Side-chain swaps in a minibinder against a single-stranded DNA-binding protein

The target was a single-stranded DNA-binding protein from Pseudomonadota.

Target sequence: MSNEFHAPGNLGKDPELRTVEVKGEQREVLDFSVYVDRHVSDGNNGFKEKGSFWLNGSLWGRRAVAYAEVLKKGMRVRVGGELVADMVPDRETGKEYPVFKLEADYIAIDPITYARKSN

Starting binder, 63 residues: DDPDRLEWDFLASLRFRGETVRLYLSEKSYLRLVFPDGRRLDAPPSDENGILVDPPNARYYEQ

Structure prediction before any mutation:
């Protein structure tokens, strides 16, 4: 059973590269935030918005370093990976809210990024 | 717009603590989780700073 999720969007900020220790090993991870926009055909040569949301994610491994050098705020991208969720308490009320992130397998730059200002 | 009047589209399945949970999204960006026992949990639209990223290690659990 697959929990794969793939979506287009725009990076909300420069992705952040960090190094963490996992079981005594140094591991690189790239944290990113993407504004996912969704539009679908309305059946009449137009489209309607199906909702948009911010999606935070992480990409692990050696590619994180290379990705950090090229990915910038505002770039149009497509991201994909596994959606995972957890519950965190609200700092004020203690009520738990769902948070989710993409454990990304890839972040791919849409060439439109280089043709003109991304949308 | 009133979240109770929004249409909900299935977005993805998520693994959460060994359970498969269904995630829905409204046209106004509200999120809904539906658990296997039928419970539902709705969340308001996120902002660019509002969703916590929960890495495999526990370093983000500090107060």
């Amino acid at each position: 059973m697959s929990n794969e999720f793939h979506a287009p969007g725009n990076l909300g900020k420069d992705p952040e590269l960090r190094t963490v220790e996992v079981k005594g090993e140094q591991r690189e991870v790239l944290d990113f935030s993407v504004y996912v926009d969704r539009h679908v055909s309305d059946g009449n040569n137009g489209f309607k918005e199906k909702g948009s949301f911010w999606l935070n994610g992480s990409l692990w491994g050696r590619r994180a370093v290379a990705y950090a050098e090229v990915l910038k705020k505002g770039m149009r991208v497509r991201v994909g990976g596994e959606l995972v969720a957890d519950m965190v308490p609200d700092r004020e009320t203690g009520k738990e809210y769902p948070v989710f992130k993409l454990e990304a397998d890839y972040i791919a730059i849409d060439p439109i990024t280089y043709a003109r200002k991304s949308n | 717009d009133d979240p109770d009047r929004l249409e909900w589209d299935f977005l993805a399945s998520l693994r959460f603590r060994g359970e498969t949970v269904r995630l829905y999204l409204s046209e106004k960006s509200y999120l809904r989780l539906v658990f296997p026992d039928g419970r539902r949990l709705d969340a308001p639209p996120s902002d660019e700073n509002g969703i916590l990223v929960d890495p495999p290690n526990a370093r983000y659990y500090e107060q």

All structures and changes in binding described here were computed, and none was measured.

(1) The first design applied L25F+S46A+D54Q to the starting binder, which served as the parent and had no reliable pose from which to read contacts. Binding was predicted to hold roughly steady, and the parent was kept. The binder's Phe25, on its second strand, lay against the target's Arg38, Gly51, Ser52 and Phe53. In the loops, Ala46 grazed target Trp54 and Gln54 found no lasting partner.

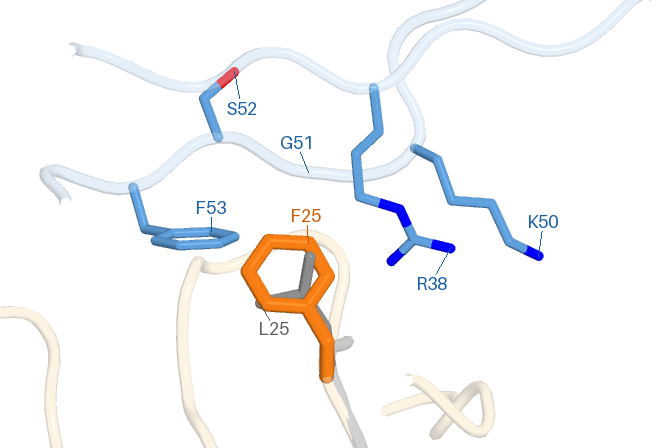
L25F is shown beside target Arg38, Lys50, Gly51, Ser52 and Phe53, with the old side chain gray, the new one orange and the target's residues blue. These views use one predicted model apiece and draw its polar contacts as dashes; the description keeps to bonds found in a majority of the models.

(2) F16E+L23F+A43P+E48G changed three strand positions and one loop position, again with no dependable contacts in the parent. Owing to these swaps, the predicted complex weakened, and they were dropped. This design also lacked a reliable pose, so contacts could not explain the result, although proline is generally a poor fit within a strand.

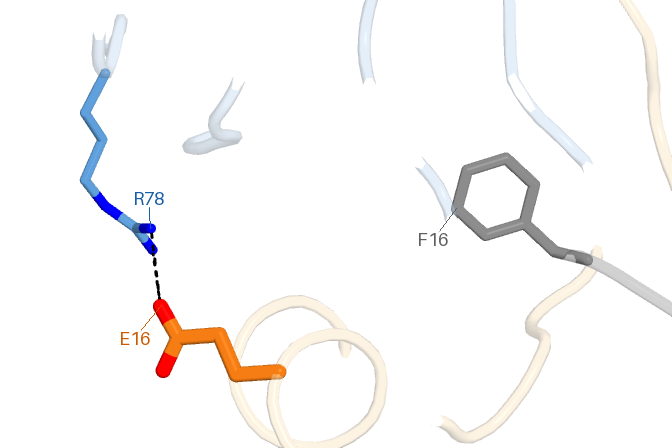
F16E is shown with target Arg78, the old binder laid onto the new pose.

(3) F16L+I51R replaced a phenylalanine on the first strand and an isoleucine in a loop of the still unplaced parent. According to the model, the pair likely enhanced binding, and this design became the parent. Leu16 settled against the target's Ala85, Asp86 and Met87, while Arg51 came near the like-charged target Arg91. The leucine's packing seemed the more plausible benefit, though the swaps came together.

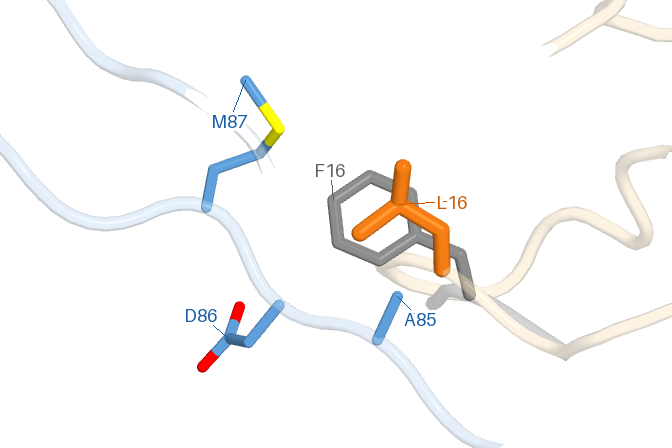
F16L is shown with target Ala85, Asp86 and Met87.

(4) The binder was next altered by S13R+A43L. Ser13, on the first strand, had only brushed the target's Asn3 and Leu83, and Ala43, on the fourth, had rested on Pro98. The predicted grip tightened, and both swaps were carried forward. Arg13 lay along target Met1, and Leu43 reached Phe100 as well as Pro98. Either longer side chain could have helped by burying more nonpolar surface.

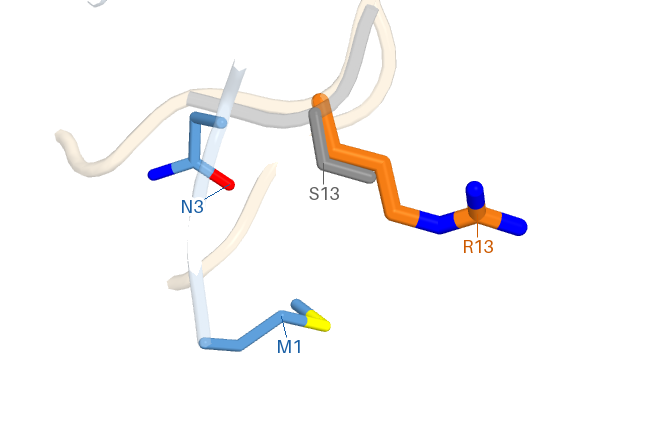
S13R is shown with target Met1 and Asn3.

(5) L16F restored the original ring where Leu16 had packed against the target's Ala85, Asp86 and Met87. The predicted effect was weaker binding, so leucine stayed. Phe16 touched the same three residues. Elsewhere the binder gained a salt bridge from Asp9 to target Lys50 and a backbone hydrogen bond from Arg15 to target Ala85, while Arg13 left target Met1. These contacts did not readily explain the decline, but the lone swap showed a preference for leucine, perhaps because it fitted more easily than a rigid ring.

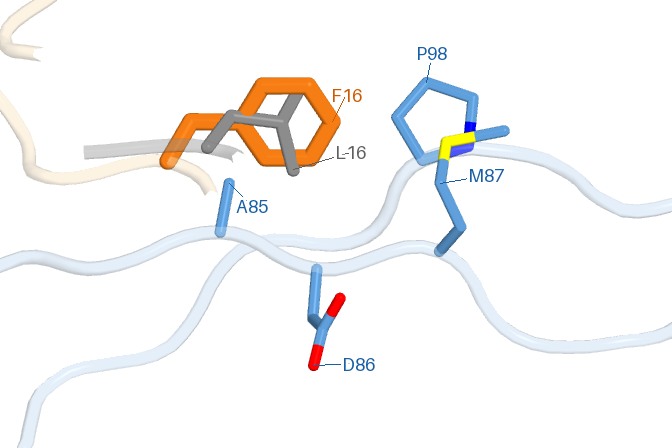
L16F is shown with target Ala85, Asp86, Met87 and Pro98.

(6) In L25Y+L43A+S46A, the outgoing Leu25 had covered the target's Arg38, Gly51 and Phe53, Leu43 had covered Pro98 and Phe100, and Ser46 had skimmed Trp54. The prediction was that binding deteriorated, and the design was set aside. Tyr25 missed target Phe53, Ala43 missed Phe100, and Ala46 still skimmed Trp54. The binder's Asp9 also lost its salt bridge to target Arg38. Reduced cover of the two aromatic rings was a plausible cause.

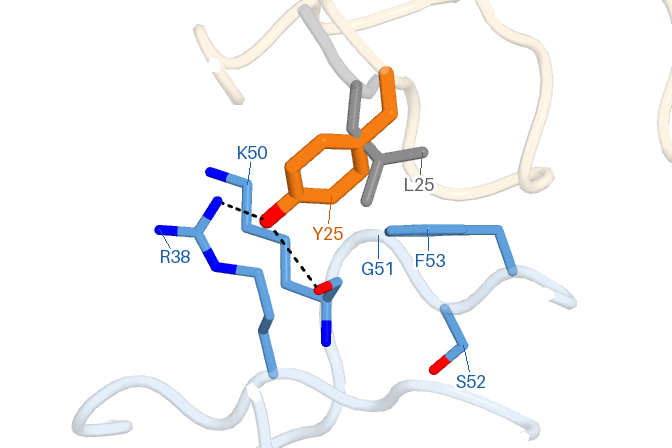
L25Y is shown with target Arg38, Lys50, Gly51, Ser52 and Phe53.

(7) T20S+L33F changed Thr20, which had no stable contact, and Leu33, which sat on the third strand against the target's Pro98 and Phe100. With these swaps the modelled complex stayed much as before, and the parent stood. Ser20 remained free, and Phe33 kept both partners. The binder's Leu43 traded target Phe100 for Tyr97, suggesting that the patch could accommodate a larger hydrophobic group by redistributing contacts.

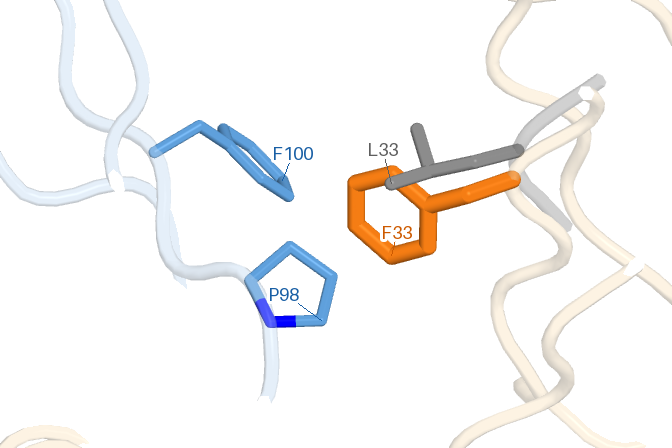
L33F is shown with target Pro98 and Phe100.

(8) L25K+D47I put a charge in place of Leu25, which had packed on the target's Arg38, Gly51 and Phe53, and removed one at Asp47, on the fringe of target Trp54. The model indicated that this likely diminished binding, and neither swap was kept. The pose shifted, leaving Lys25 with a glancing contact to target Gly51 and Ile47 with no steady partner. The binder's Arg15 gained contacts with target Glu82, Leu83 and Val84, but Ser29 lost its hydrogen bond to the target's Ser52 backbone. Lysine probably suited neither the nonpolar ring of Phe53 nor the positive charge of Arg38.

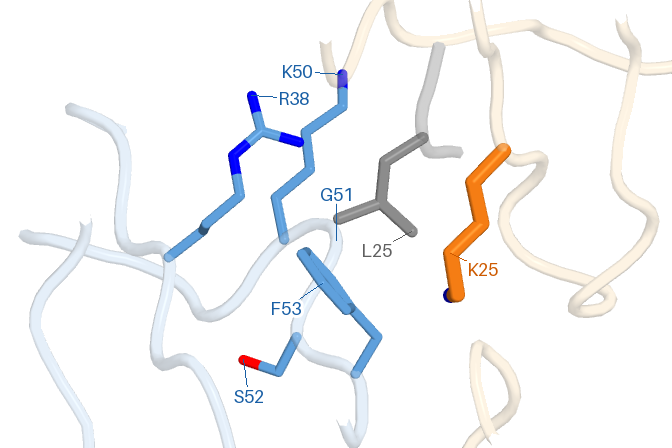
L25K is shown with target Arg38, Lys50, Gly51, Ser52 and Phe53.

(9) A12V altered the first strand, where alanine had made only faint contact with the target's Glu4, Phe5 and Leu83. The binder's computed grip was thereby tightened, and this design became the parent. Val12 packed against target Asn3 and Phe5. The gain belonged to this single swap, presumably because valine filled space that alanine left open, and its branched side chain also favors strands.

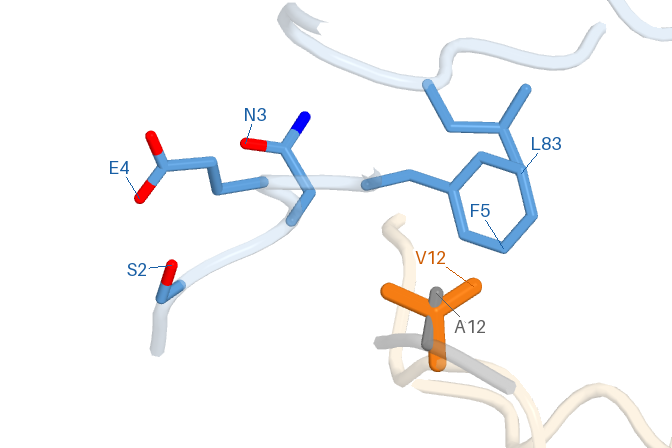
A12V is shown with target Ser2, Asn3, Glu4, Phe5 and Leu83.

(10) E27D+L33V+L41I+A58V made four modest changes. Glu27 had hovered by the target's Glu49, Lys50 and Gly51, Leu33 had packed on Pro98 and Phe100, Leu41 had packed on Pro98, and Ala58 had lacked a steady partner. The computed effect was stronger binding, and all four were adopted. Asp27 stayed peripheral, Val33 and Ile41 kept their predecessors' contacts, and Val58 met target Tyr97. The binder's Leu14, Leu43 and Tyr60 added packing on target Val84, Tyr97 and Glu96, respectively. Better cover of Tyr97 and strand-favoring side chains may both have contributed, but no swap could be credited alone.

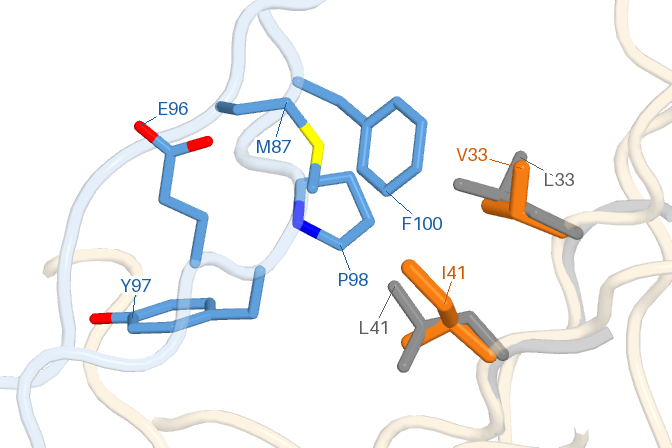
L33V+L41I is shown with target Met87, Glu96, Tyr97, Pro98 and Phe100.

(11) E7L+L11D+P56Y+Y60E removed the salt bridges of Glu7 with the target's Lys48 and Lys50, the packing of Leu11 on Arg38 and Phe53, and the light touch of Pro56 on Asp90. It also replaced Tyr60, which had lain on target Lys95 and Glu96 and hydrogen-bonded to the latter's backbone. In the prediction binding deteriorated, so the parent was retained. Leu7 lay on target Glu49 and Lys50, and Tyr56 on Glu92 and Thr93, but Asp11 touched only Asn3 and Glu60 scarcely reached Lys95 and Glu96. The salt bridge from binder Asp9 to target Arg38 vanished too. Replacing two packed side chains with carboxylates probably outweighed the new contacts.

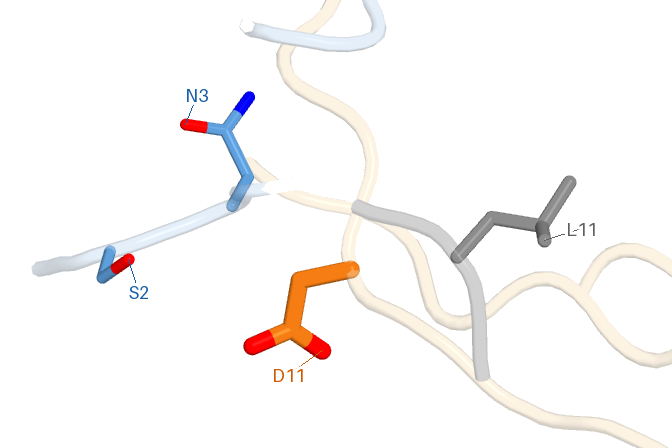
L11D is shown with target Ser2 and Asn3, the old binder laid onto the new pose.

(12) R5D+E7P changed two loop residues: Arg5, which had no regular partner, and Glu7, which had paired with the target's Lys48 and Lys50. The predicted complex remained about as strong, and the parent was unchanged. Neither new residue made a steady contact. The lost salt bridges therefore seemed dispensable, as is common for charge pairs exposed to water.

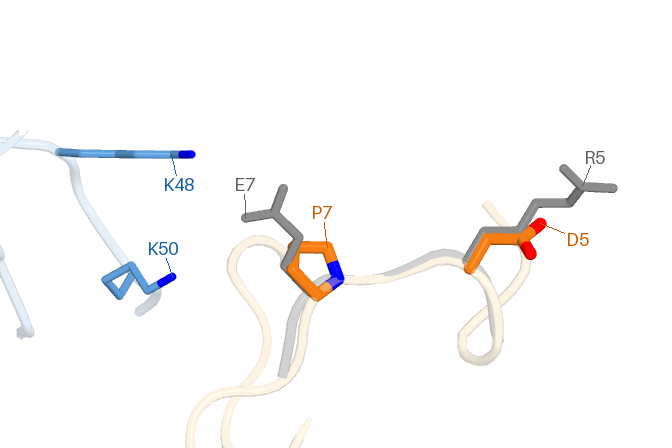
R5D+E7P is shown with target Lys48 and Lys50.

(13) L14F+L25F+D47P+E48H enlarged Leu14, which had lain across the target's Leu83, Val84, Ala85 and Phe100, and Leu25, which had spanned Arg38, Gly51, Ser52 and Phe53. Asp47 had grazed target Trp54, while Glu48 had packed on it and made a backbone hydrogen bond to Ser33. By the model's account, binding likely diminished sharply, and the design was discarded. Phe14 kept its partners and added target Asn3, and Pro47 still grazed Trp54. However, Phe25 lost Ser52 and Phe53, His48 made no stable contact, and the binder's Asp9 and Leu11 both left target Arg38. Crowding by the rings and loss of the loop's anchor were both possible causes.

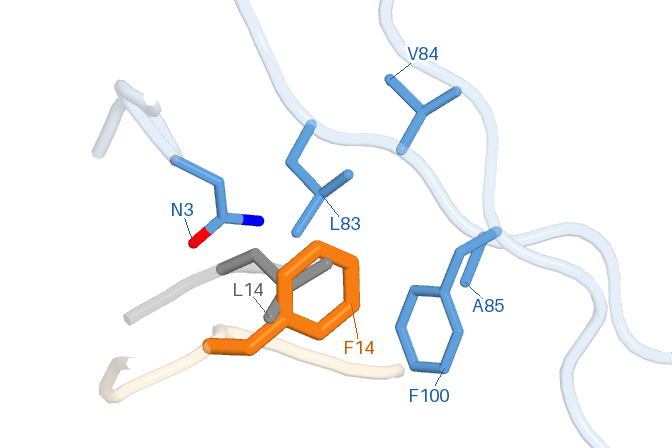
L14F is shown with target Asn3, Leu83, Val84, Ala85 and Phe100.

(14) The binder was then altered by E7Q+R13S+L23Y+L25R. Glu7 had bridged to the target's Lys48 and Lys50, Arg13 had lain on Met1, Leu23 on Phe100, and Leu25 on Arg38, Gly51, Ser52 and Phe53. The predicted grip loosened greatly, and the parent stood. In a shifted pose, Gln7 and Tyr23 had no steady partners, Ser13 barely reached target Asn3, and Arg25 kept only Gly51 and Phe53. The binder's Leu11 and Val12 lost packing as well. Since Glu7 had already appeared expendable, suspicion fell mainly on the more polar replacements for the two second-strand leucines.

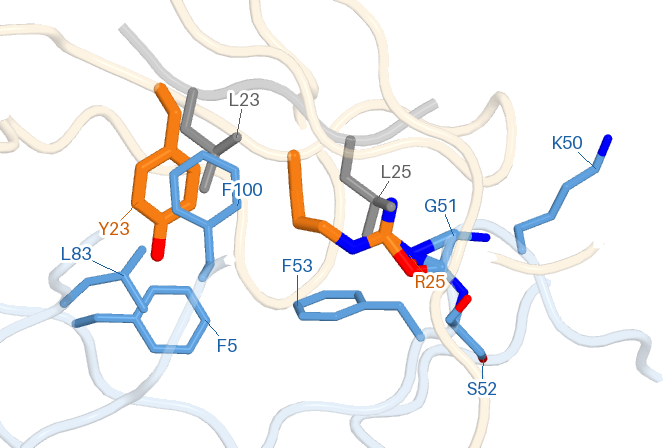
L23Y+L25R is shown with target Phe5, Lys50, Gly51, Ser52, Phe53, Leu83 and Phe100.

(15) V12A+V33L+V58A reverted three valines, of which Val12 had packed on the target's Asn3 and Phe5, Val33 on Pro98 and Phe100, and Val58 on Tyr97. The predicted effect was much weaker binding, so the valines stayed. Leu33 kept both partners, but Ala12 only brushed target Phe5 and Leu83, and Ala58 only Lys95. The binder's Leu43 also left target Tyr97. Thinner packing on Phe5 and Tyr97 offered an explanation, consistent with the earlier result for A12V alone.

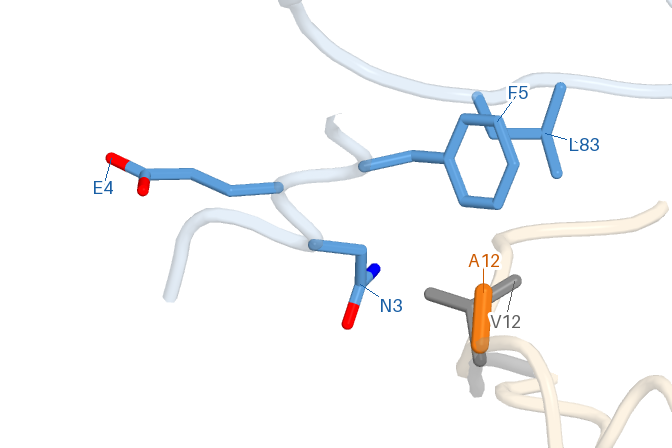
V12A is shown with target Asn3, Glu4, Phe5 and Leu83.

(16) E7P+L52P+P56E changed three loop residues. Glu7 had paired with the target's Lys48 and Lys50, Leu52 had packed on Tyr97, and Pro56 had just touched Asp90. Binding was predicted to improve, and the swaps were kept. Pro52 stayed on target Tyr97, whereas Pro7 and Glu56 had no lasting partners. Elsewhere, binder Asp27 packed on target Lys50, and the backbone of binder Asn49 hydrogen-bonded to target Asn56. That bond had also appeared in design 15, so the contacts explained little. The new prolines may have stiffened their loops, although E7P had brought no gain alongside R5D.

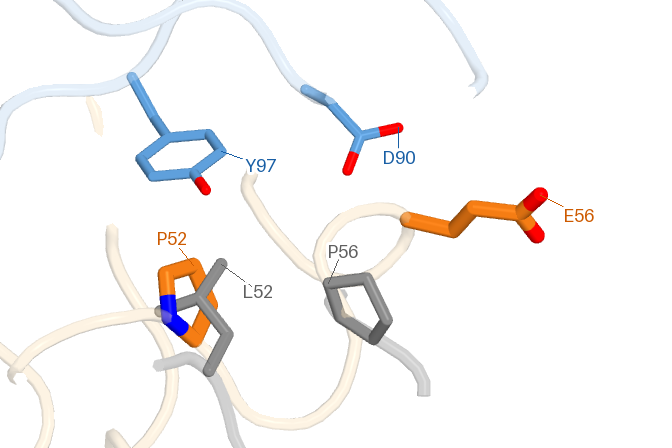
L52P+P56E is shown with target Asp90 and Tyr97.

Design 16 was the best overall, with a confidently modelled interface and far better predicted binding than the start.

Final binder: DDPDRLPWDFLVRLRLRGETVRLYLSDKSYLRVVFPDGRRIDLPPSDENGRPVDPENVRYYEQ

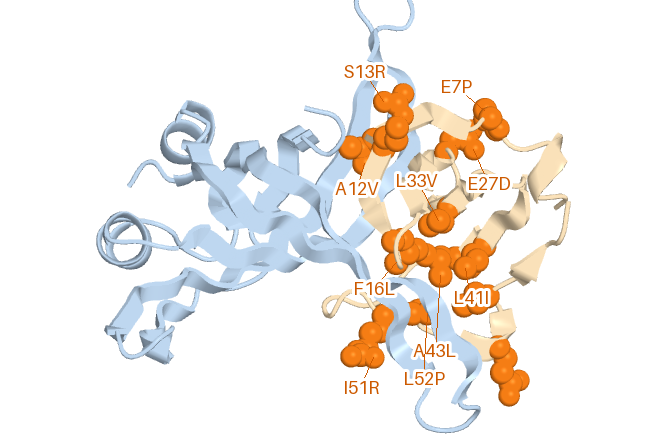
The whole final complex is shown with the target pale blue, the binder pale orange and the side chains that differ from the start as orange spheres.

For this target, the predictions favored strands bearing medium-sized aliphatic side chains. On the binder's first strand, Leu11 and Val12 covered the target's Phe5, with Leu11 also reaching Arg38 and Phe53, while Leu14 and Leu16 followed the target from Leu83 to Met87. Binder Leu25 and Leu31 shared target Phe53, and Leu23, Leu31, Val33, Ile41 and Leu43 gathered around target Pro98 and Phe100. Binder Pro52 and Val58 covered target Tyr97. Single swaps supported valine over alanine at position 12 and leucine over phenylalanine at 16, whereas the other preferences were inferred from combined swaps and contacts.

Polar contacts bordered this packing. The binder's Asp9 paired with target Arg38, and its Arg17 with target Asp86 and Glu96. Binder Ser29, Glu48 and Tyr60 hydrogen-bonded to target Ser52, Ser33 and Glu96, respectively. The predictions disfavored designs that put charges at binder positions 11, 25 or 60, cut back to alanine at 12, 43 or 58, or placed rings at 14, 16, 23 or 25, although phenylalanine was tolerated at 33 and, in the first design, at 25. Salt bridges from loop position 7 appeared unnecessary, and the better-predicted designs instead kept the target's exposed aromatic rings closely covered.